# An antibody Fv against a SnoaL-like protein

How does an antibody hold a surface that mixes small hydrophobic patches with exposed backbone and charges of both signs? Each side chain has to cover the greasy parts without stranding a polar neighbor. That was the problem posed by a SnoaL-like protein from Actinomycetes, at a site spanning helices, loops and a strand.

The target sequence: MNQPTHSVTDRALGAEIAYAIAAQDAEALRRVLSTPVTFRAVTPRRFWDAETAVGAVDIILGTWFGPDKQVTEMTSLATDSVGDVKKVSYRLSVELESGPSVIEQVIYYAETDGQITDLRLVCSGFRPS

The starting Fv: VH: QVQLVQSGGGVVQPGRSLKLSCLASGYTSDFFFLNWVKQRPGRGLEWIGRILVANDGTHYNQDFKDRFTISRDKSKNTLYLQMNSLRPEDTAVYYCARQTRKGLEDWGQGTLVTVSS VL: DIQMTQSPSTLSASVGDRVTITCKASENITSWLSWYQQKPGKAPKLLIYGASSLQTGVPSRFSGSGSGTDFTLTISSLQPDDFATYYCGQHWSTPLTFGQGTKVEVK

Predicted complex (target, then binder):
């Protein structure tokens, strides 16, 4: 192993999921999510639900950050805990057909055996920048 | 505009090592992968692995993981493929390629490696 | 690993013909599929991304369709510049995988 600065076993899962989303990396996302998983998300005007890692990745990379969108920068990344609940928040610069945008997501999650089993996400939506 | 300029190929004997280079320039984001792709003469494309520029995280095709290593020198904007214990079936053109949401969007010119006695 | 099966392996065609190449993935890859063109001695060139979107500078006679597991590249009226080998490739999951290629050659 040549020096991965981030190994699944060596990093907080919140940071791992943030980097996987920013890199639009479906394999990394499937690795950190369990099946079954409780995936619940709120974007401006819509709720999203999935019960499997594949279903959650379909939402994240099939819809939110699909091939028509390019993440260009992660401008912030923060991890935290509220008791035994873990939190990650991140802000991404994203190039849309309509122009440059910013999006922020906040995730609260639970984990077991190195995988996320319950994930709740609140999303700002894409905002013009 | 993105440019990928390759170097480091040649003819080598079986069992030897070779290090390929790919100089990458013209990009404005770190959230993409640099990939290595192998193409044997008259054959299709075979993915070797990639590195995420943002944090140097790597992924490998298991067929190459034991002998090939991908690395990057940030100060030189250069991607490397270290190939060890070379075999005749490693004879191929090796491409570096930039992966975005569009797939392999930008390609280097290719570097020929010939492994023969 | 996701297997990409491309058909046909070789296709003989004349200028003006409609050409259709198919690609099938062994698993659902949504629309994370691209089509590449390669001419002898040259690197592959991206033609179509997201299954159906044209890369900048690609002529409108090229089109792509499909989602999930079944994908099609169509050249509506083949031109002399289009004789080449075409590959589909998925970047949904590692390892990245490609079809075996379709050589489009002069009839």
């Amino acid at each position: 192993m040549n020096q991965p600065t981030h190994s699944v076993t060596d990093r907080a899962l919140g940071a791992e999921i943030a980097y996987a989303i920013a890199a639009q990396d479906a394999e990394a996302l499937r690795r950190v999510l369990s099946t079954p998983v409780t995936f619940r998300a709120v974007t401006p005007r819509r709720f999203w639900d999935a019960e499997t890692a594949v279903g959650a990745v379909d939402i994240i990379l099939g819809t939110w950050f699909g091939p028509d969108k390019q993440v260009t920068e992660m401008t912030s990344l923060a991890t935290d805990s509220v008791g035994d609940v873990k939190k990650v928040s991140y802000r991404l610069s994203v190039e849309l057909e309509s122009g440059p945008s910013v999006i922020e997501q906040v995730i609260y999650y639970a984990e077991t055996d190195g995988q996320i089993t319950d994930l709740r996400l609140v999303c700002s939506g894409f905002r013009p920048s | 505009q993105v440019q990928l300029v390759q170097s480091g190929g040649g003819v080598v004997q079986p069992g030897r090592s070779l290090k390929l280079s790919c100089l990458a320039s013209g990009y404005t984001s770190d959230f993409f992968f640099l990939n290595w792709v192998k193409q044997r003469p008259g054959r299709g494309l075979e993915w070797i692995g990639r590195i995420l520029v943002a944090n140097d995280g790597t992924h490998y095709n298991q067929d190459f993981k034991d002998r090939f290593t991908i690395s990057r020198d940030k100060s030189k904007n250069t991607l490397y493929l270290q190939m060890n214990s070379l075999r005749p079936e490693d004879t191929a053109v090796y491409y570096c390629a930039r992966q975005t949401r569009k797939g392999l969007e930008d390609w280097g010119q290719g570097t020929l490696v010939t492994v023969s006695s | 690993d996701i297997q990409m099966t491309q058909s046909p392996s070789t296709l003989s065609a004349s200028v003006g013909d409609r050409v259709t190449i198919t690609c099938k993935a062994s698993e659902n890859i949504t629309s994370w599929l691209s089509w590449y063109q390669q001419k002898p001695g040259k690197a592959p060139k991206l033609l179509i991304y997201g299954a159906s979107s044209l890369q900048t500078g690609v002529p409108s006679r090229f089109s792509g369709s499909g989602s999930g597991t079944d994908f099609t590249l169509t050249i509506s009226s083949l031109q002399p510049d289009d004789f080449a080998t075409y590959y589909c490739g998925q970047h949904w999951s590692t390892p990245l995988t490609f079809g075996q290629g379709t050589k489009v050659e002069v009839k």

Every structure and every verdict on binding here came from computation, with no experimental measurement behind it. Residues are numbered sequentially along each chain, not by an antibody scheme. Binder residues are marked heavy or light.

In the starting model, heavy F31 lay against target Y19, A22, E73 and M74, and heavy R50 formed a salt bridge with target D25. Heavy R101 ran along the target loop at P67, while light W32 and W92 covered helical surface around target L61 and V57. Each variant was built on the best design so far, called the reference, and compared with it.

## The heavy-chain loops over target Y19, D25 and P67

Heavy N55M was predicted to destabilize the complex severely. The asparagine, in CDR-H2, had only grazed target Y19, yet with methionine there was no reliable model of the bound state. So light a contact did not explain so large a loss.

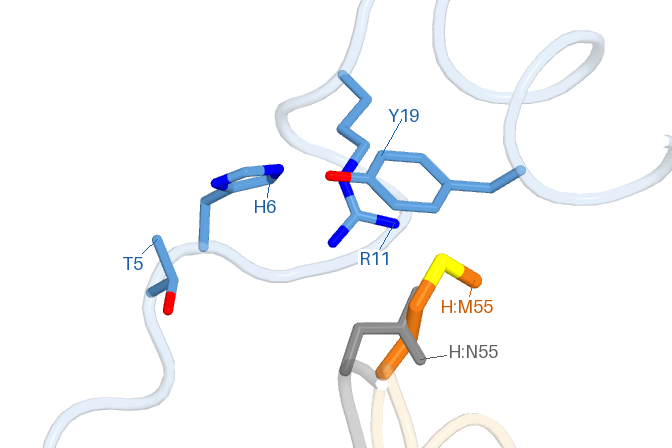
Heavy N55M is shown with target T5, H6, R11 and Y19, with the old side chain in gray, the new one in orange and target residues in blue. Dashes in these pictures mark polar contacts in a single prediction; the description keeps to bonds found in a majority of the models.

Heavy F33D + light S31I left the predicted stability essentially unchanged. Heavy F33, in CDR-H1, had rested on target A23 and D25, and the aspartate put a negative charge close to that of D25. In CDR-L1, isoleucine settled against target P67, which serine had hardly reached.

The pose also shifted. Heavy R50 gained a salt bridge to target E27, among other new contacts, while heavy S29, F31 and L52 each lost one. Gains and losses may have cancelled, but neither swap could be judged alone, and the starting design remained the reference.

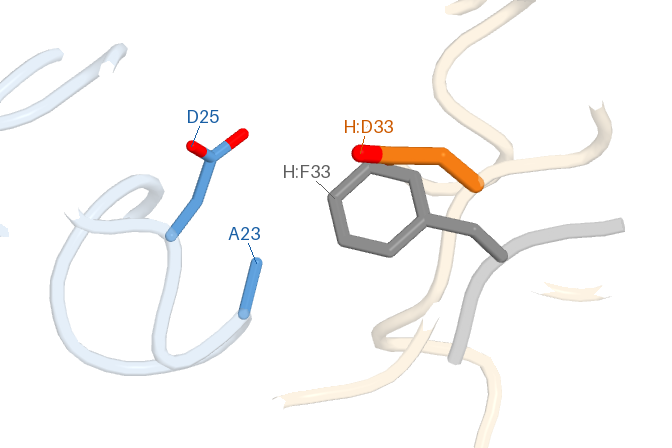
Heavy F33D is shown beside target A23 and D25.

With heavy R101Y, the prediction was a strongly destabilized complex. This CDR-H3 arginine had donated a hydrogen bond to the backbone of target P67 and lain along P67, D68, K69 and Q70. The tyrosine variant had no dependable pose. A rigid ring probably could not reproduce the way a flexible arginine presents its donors to a loop.

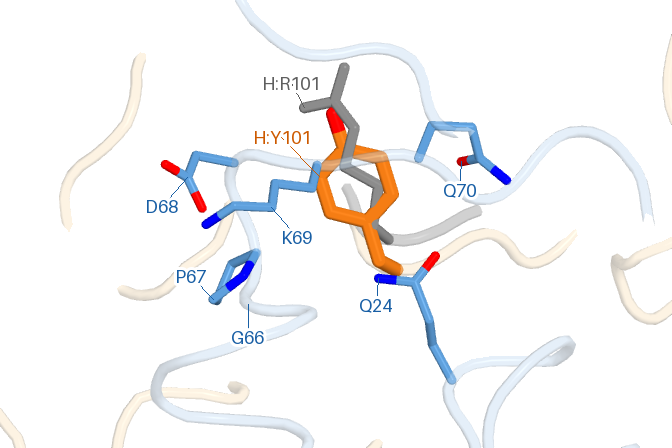
Heavy R101Y is shown with target Q24 and the stretch from G66 to Q70.

Heavy R101W was likewise predicted to destabilize the complex greatly. Tryptophan offered a broad surface and a ring NH, but no trustworthy arrangement replaced the arginine's contacts. This suggested that the target loop called for a particular polar geometry that bulk could not supply.

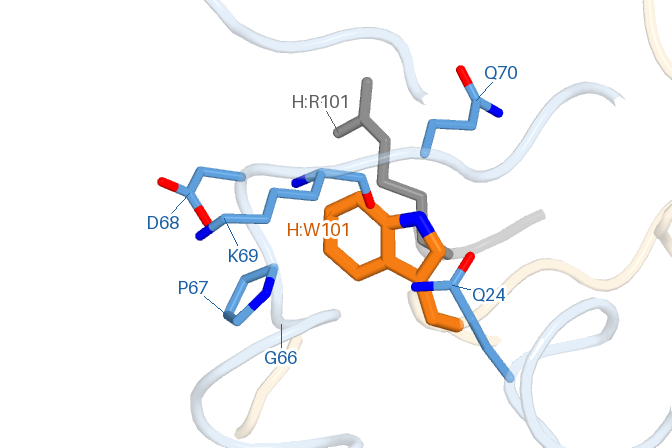
Heavy R101W is shown with target Q24 and residues G66 through Q70.

Back in CDR-H2, heavy N55V brought a large predicted destabilization. Valine, much shorter than methionine, also left the pose unresolved where asparagine had brushed target Y19. Asparagine can adopt turn geometries that most hydrophobic residues tolerate poorly, so its role may have been to shape the loop, though the contacts could not show this.

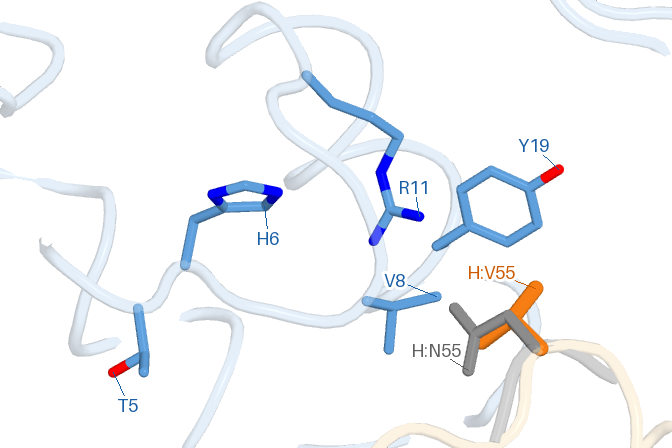
Heavy N55V is shown with target T5, H6, V8, R11 and Y19.

Heavy R50H was predicted to destabilize the complex, plainly though less drastically. The arginine in CDR-H2 had paired with target D25, and the histidine variant could not be placed with confidence. Histidine is shorter and mostly uncharged at neutral pH, so it likely left that carboxylate without a partner.

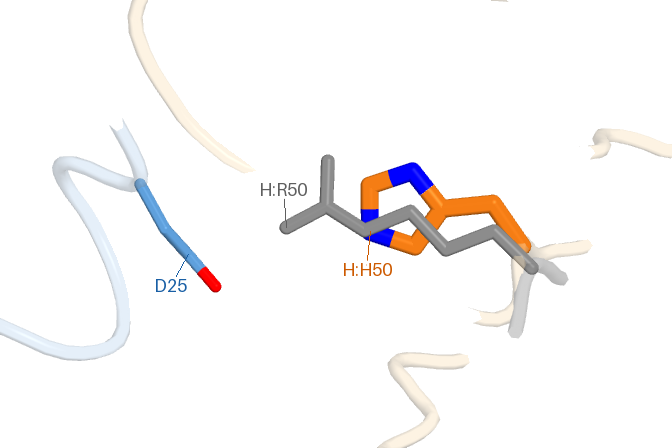
Heavy R50H is shown next to target D25.

For heavy R50Y + heavy N55D, the computed destabilization was severe. The pair removed both the cation facing target D25 and the amide near target Y19, and no credible pose emerged. Both positions had already proved sensitive, so the blame could not be divided. The reference was still the starting design.

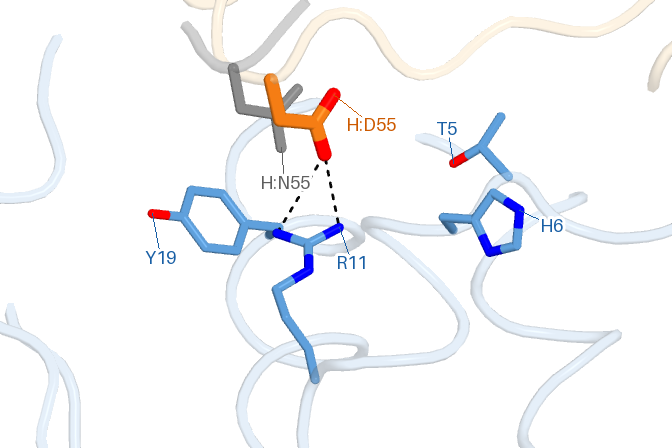
Heavy N55D is shown with target T5, H6, R11 and Y19.

## The rim at target Y19, E27 and T72

Heavy A54V + light T94A was predicted to stabilize the complex. In CDR-H2, alanine had made no lasting contact, whereas valine reached the ring of target Y19. In CDR-L3, threonine had leaned on target E27, and alanine only skimmed it.

Added hydrophobic contact with the tyrosine was a plausible source of the gain, but so was reduced crowding at the glutamate, and neither swap was tested alone. Both were carried into the new reference.

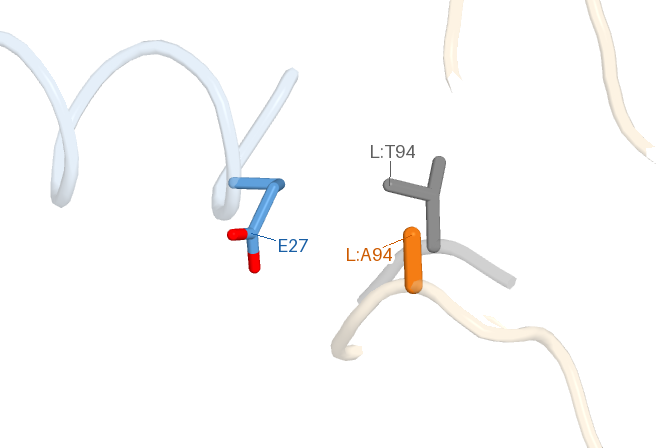
Light T94A is shown beside target E27.

Heavy S29Y was predicted to stabilize the complex by a wide margin. The CDR-H1 serine had touched target T72 and hydrogen-bonded to its backbone. Tyrosine gave up that bond but lay across both Q70 and T72 on the target strand. Broader coverage apparently outweighed one hydrogen bond, which at an exposed edge must compete with water.

Across the interface, light E27 gained a salt bridge to target R30 as light S93 lost its hydrogen bond to that arginine, so the benefit may not have been purely local. This variant became the reference.

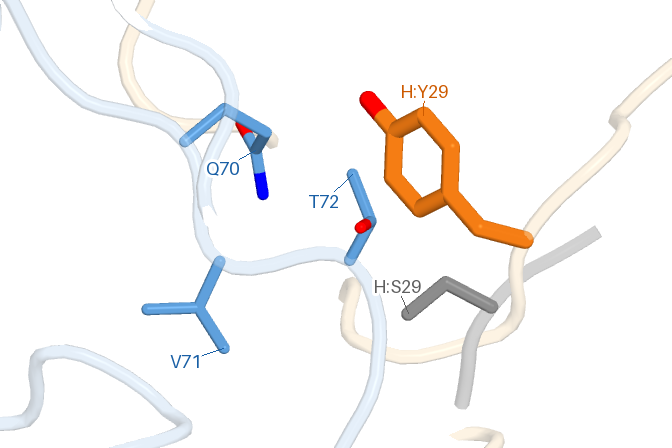
Heavy S29Y is shown against target Q70, V71 and T72.

Heavy R50I + light S93G sharply destabilized the modelled complex. Isoleucine could not replace the salt bridge to target D25, and glycine removed a CDR-L3 serine that was by then only glancing off target A26 and E27. The bound arrangement was left uncertain. Loss of the arginine fitted the earlier results at heavy 50, although a more flexible light-chain loop could also have contributed.

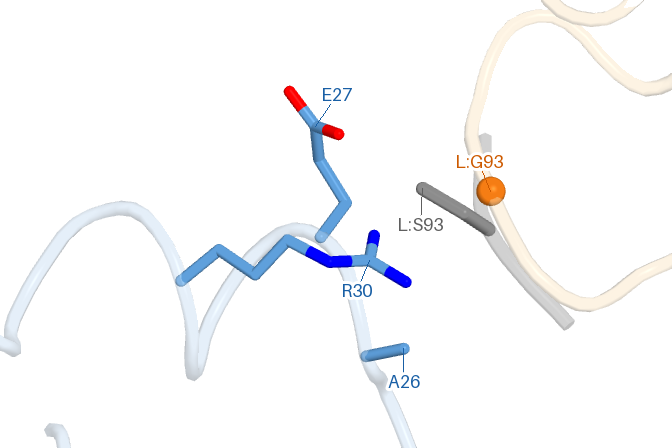
Light S93G is shown with target A26, E27 and R30.

## The CDR3 loops and CDR-H1 around target Q70 and R30

Heavy T100Y was predicted to destabilize the complex heavily. The CDR-H3 threonine had scarcely met target Q70, and tyrosine made real contact with it. However, heavy Y29 lost its own contact with Q70, and heavy F33 came away from target A23. Light S93 regained hydrogen bonds to target E27 and R30, while light E27 lost its salt bridge. The two tyrosines seemed to compete for one glutamine, unsettling the wider fit.

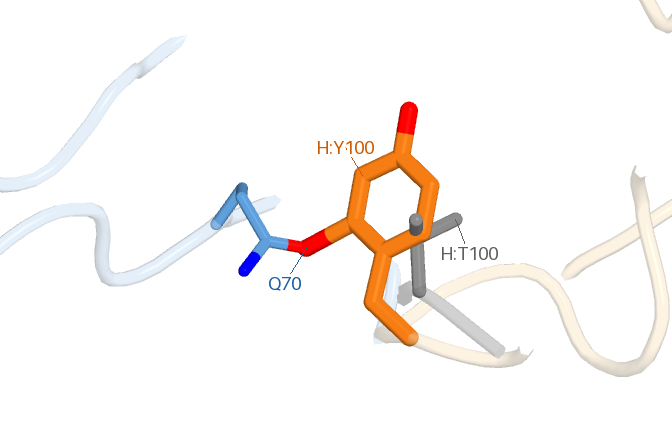
Heavy T100Y is shown beside target Q70.

A large destabilization was also predicted for light S93D. Where serine had been in marginal contact with target A26 and E27, aspartate formed a salt bridge with target R30. Yet light E27 lost its bridge to the same arginine, and light W92 lost contact with target A26. The new ion pair thus merely replaced an existing one, apparently at a cost in packing, and the nearby target E27 may have repelled the added acid.

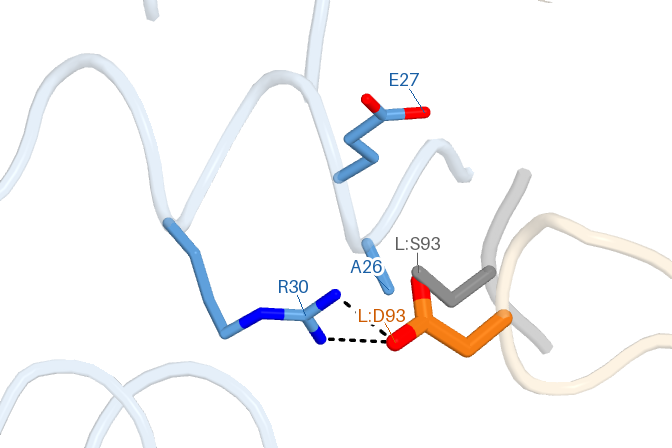
Light S93D is shown with target A26, E27 and R30.

Heavy F31W was predicted to stabilize the complex. The CDR-H1 phenylalanine had by then been covering target Y19, A22 and V71 through M74, with a backbone hydrogen bond to Q70. Tryptophan kept that bond and most of the packing, trading target T72 for A23, while heavy H59 lost contact with target E27. The larger ring probably filled the mostly hydrophobic patch between helix and strand more completely. The swap joined the reference.

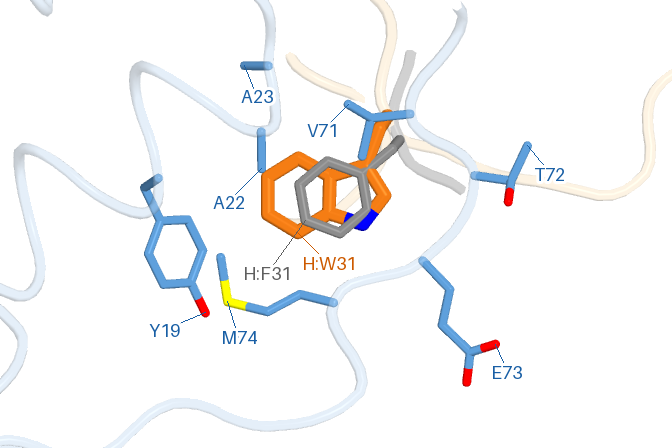
Heavy F31W is shown among target Y19, A22, A23 and V71 through M74.

Heavy R101K, despite keeping the charge, was predicted to destabilize the complex markedly. In this reference, the arginine lay against target Q24, G66 and P67 and hydrogen-bonded to the backbone of L61. Lysine lay along target P67, K69 and Q70 instead, without that bond. Together with the aromatic swaps, this pointed to the flat guanidinium group and its spread of donors as the feature that mattered.

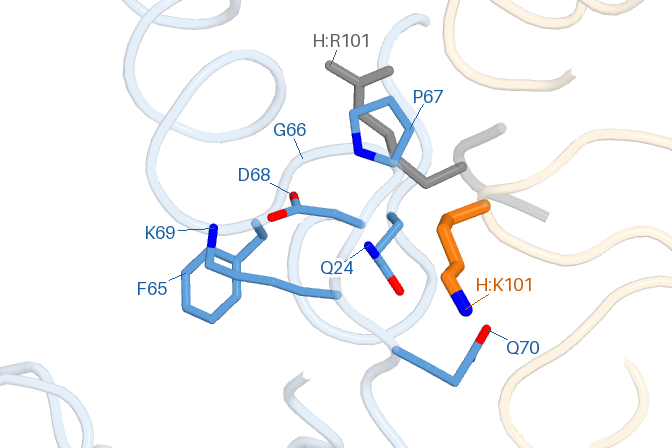
Heavy R101K is shown with target Q24 and residues F65 through Q70.

## The whole interface

The best design carried heavy S29Y + heavy F31W + heavy A54V + light T94A. Its complex was predicted to be far more stable than the starting one, and its interface was modelled with confidence.

The final Fv: VH: QVQLVQSGGGVVQPGRSLKLSCLASGYTYDWFFLNWVKQRPGRGLEWIGRILVVNDGTHYNQDFKDRFTISRDKSKNTLYLQMNSLRPEDTAVYYCARQTRKGLEDWGQGTLVTVSS VL: DIQMTQSPSTLSASVGDRVTITCKASENITSWLSWYQQKPGKAPKLLIYGASSLQTGVPSRFSGSGSGTDFTLTISSLQPDDFATYYCGQHWSAPLTFGQGTKVEVK

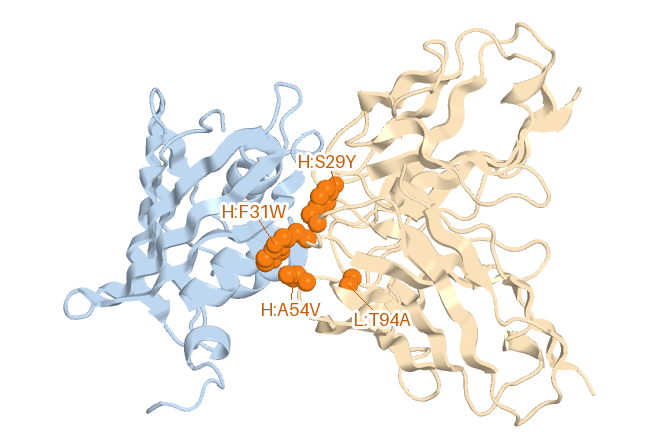
The final complex is shown with the target in pale blue, the binder in pale orange and the side chains that differ from the start as orange spheres.

The predictions favored large aromatics in CDR-H1: tyrosine at heavy 29 across target Q70 and T72, and tryptophan at heavy 31 between the Y19 helix and the M74 strand. They also favored arginine at heavy 50, facing target D25, and at heavy 101, against the loop around P67. Valine at heavy 54 and alanine at light 94 were supported only as a pair.

In the final model, light W32 and W92 covered target A26, L61, V54 and V57, and light Y49 hydrogen-bonded to target D68, though none of these binder residues was varied. Serine at light 93 supplied a neutral hydrogen bond to target R30.

The predictions argued against replacing either arginine, even with lysine at heavy 101, and against exchanging heavy N55 for a hydrophobic residue. They also disfavored a bulky ring at heavy 100 beside heavy Y29, and an acid at light 93. On this surface, they favored new contacts that added to the existing ones over those that took a neighbor's partner.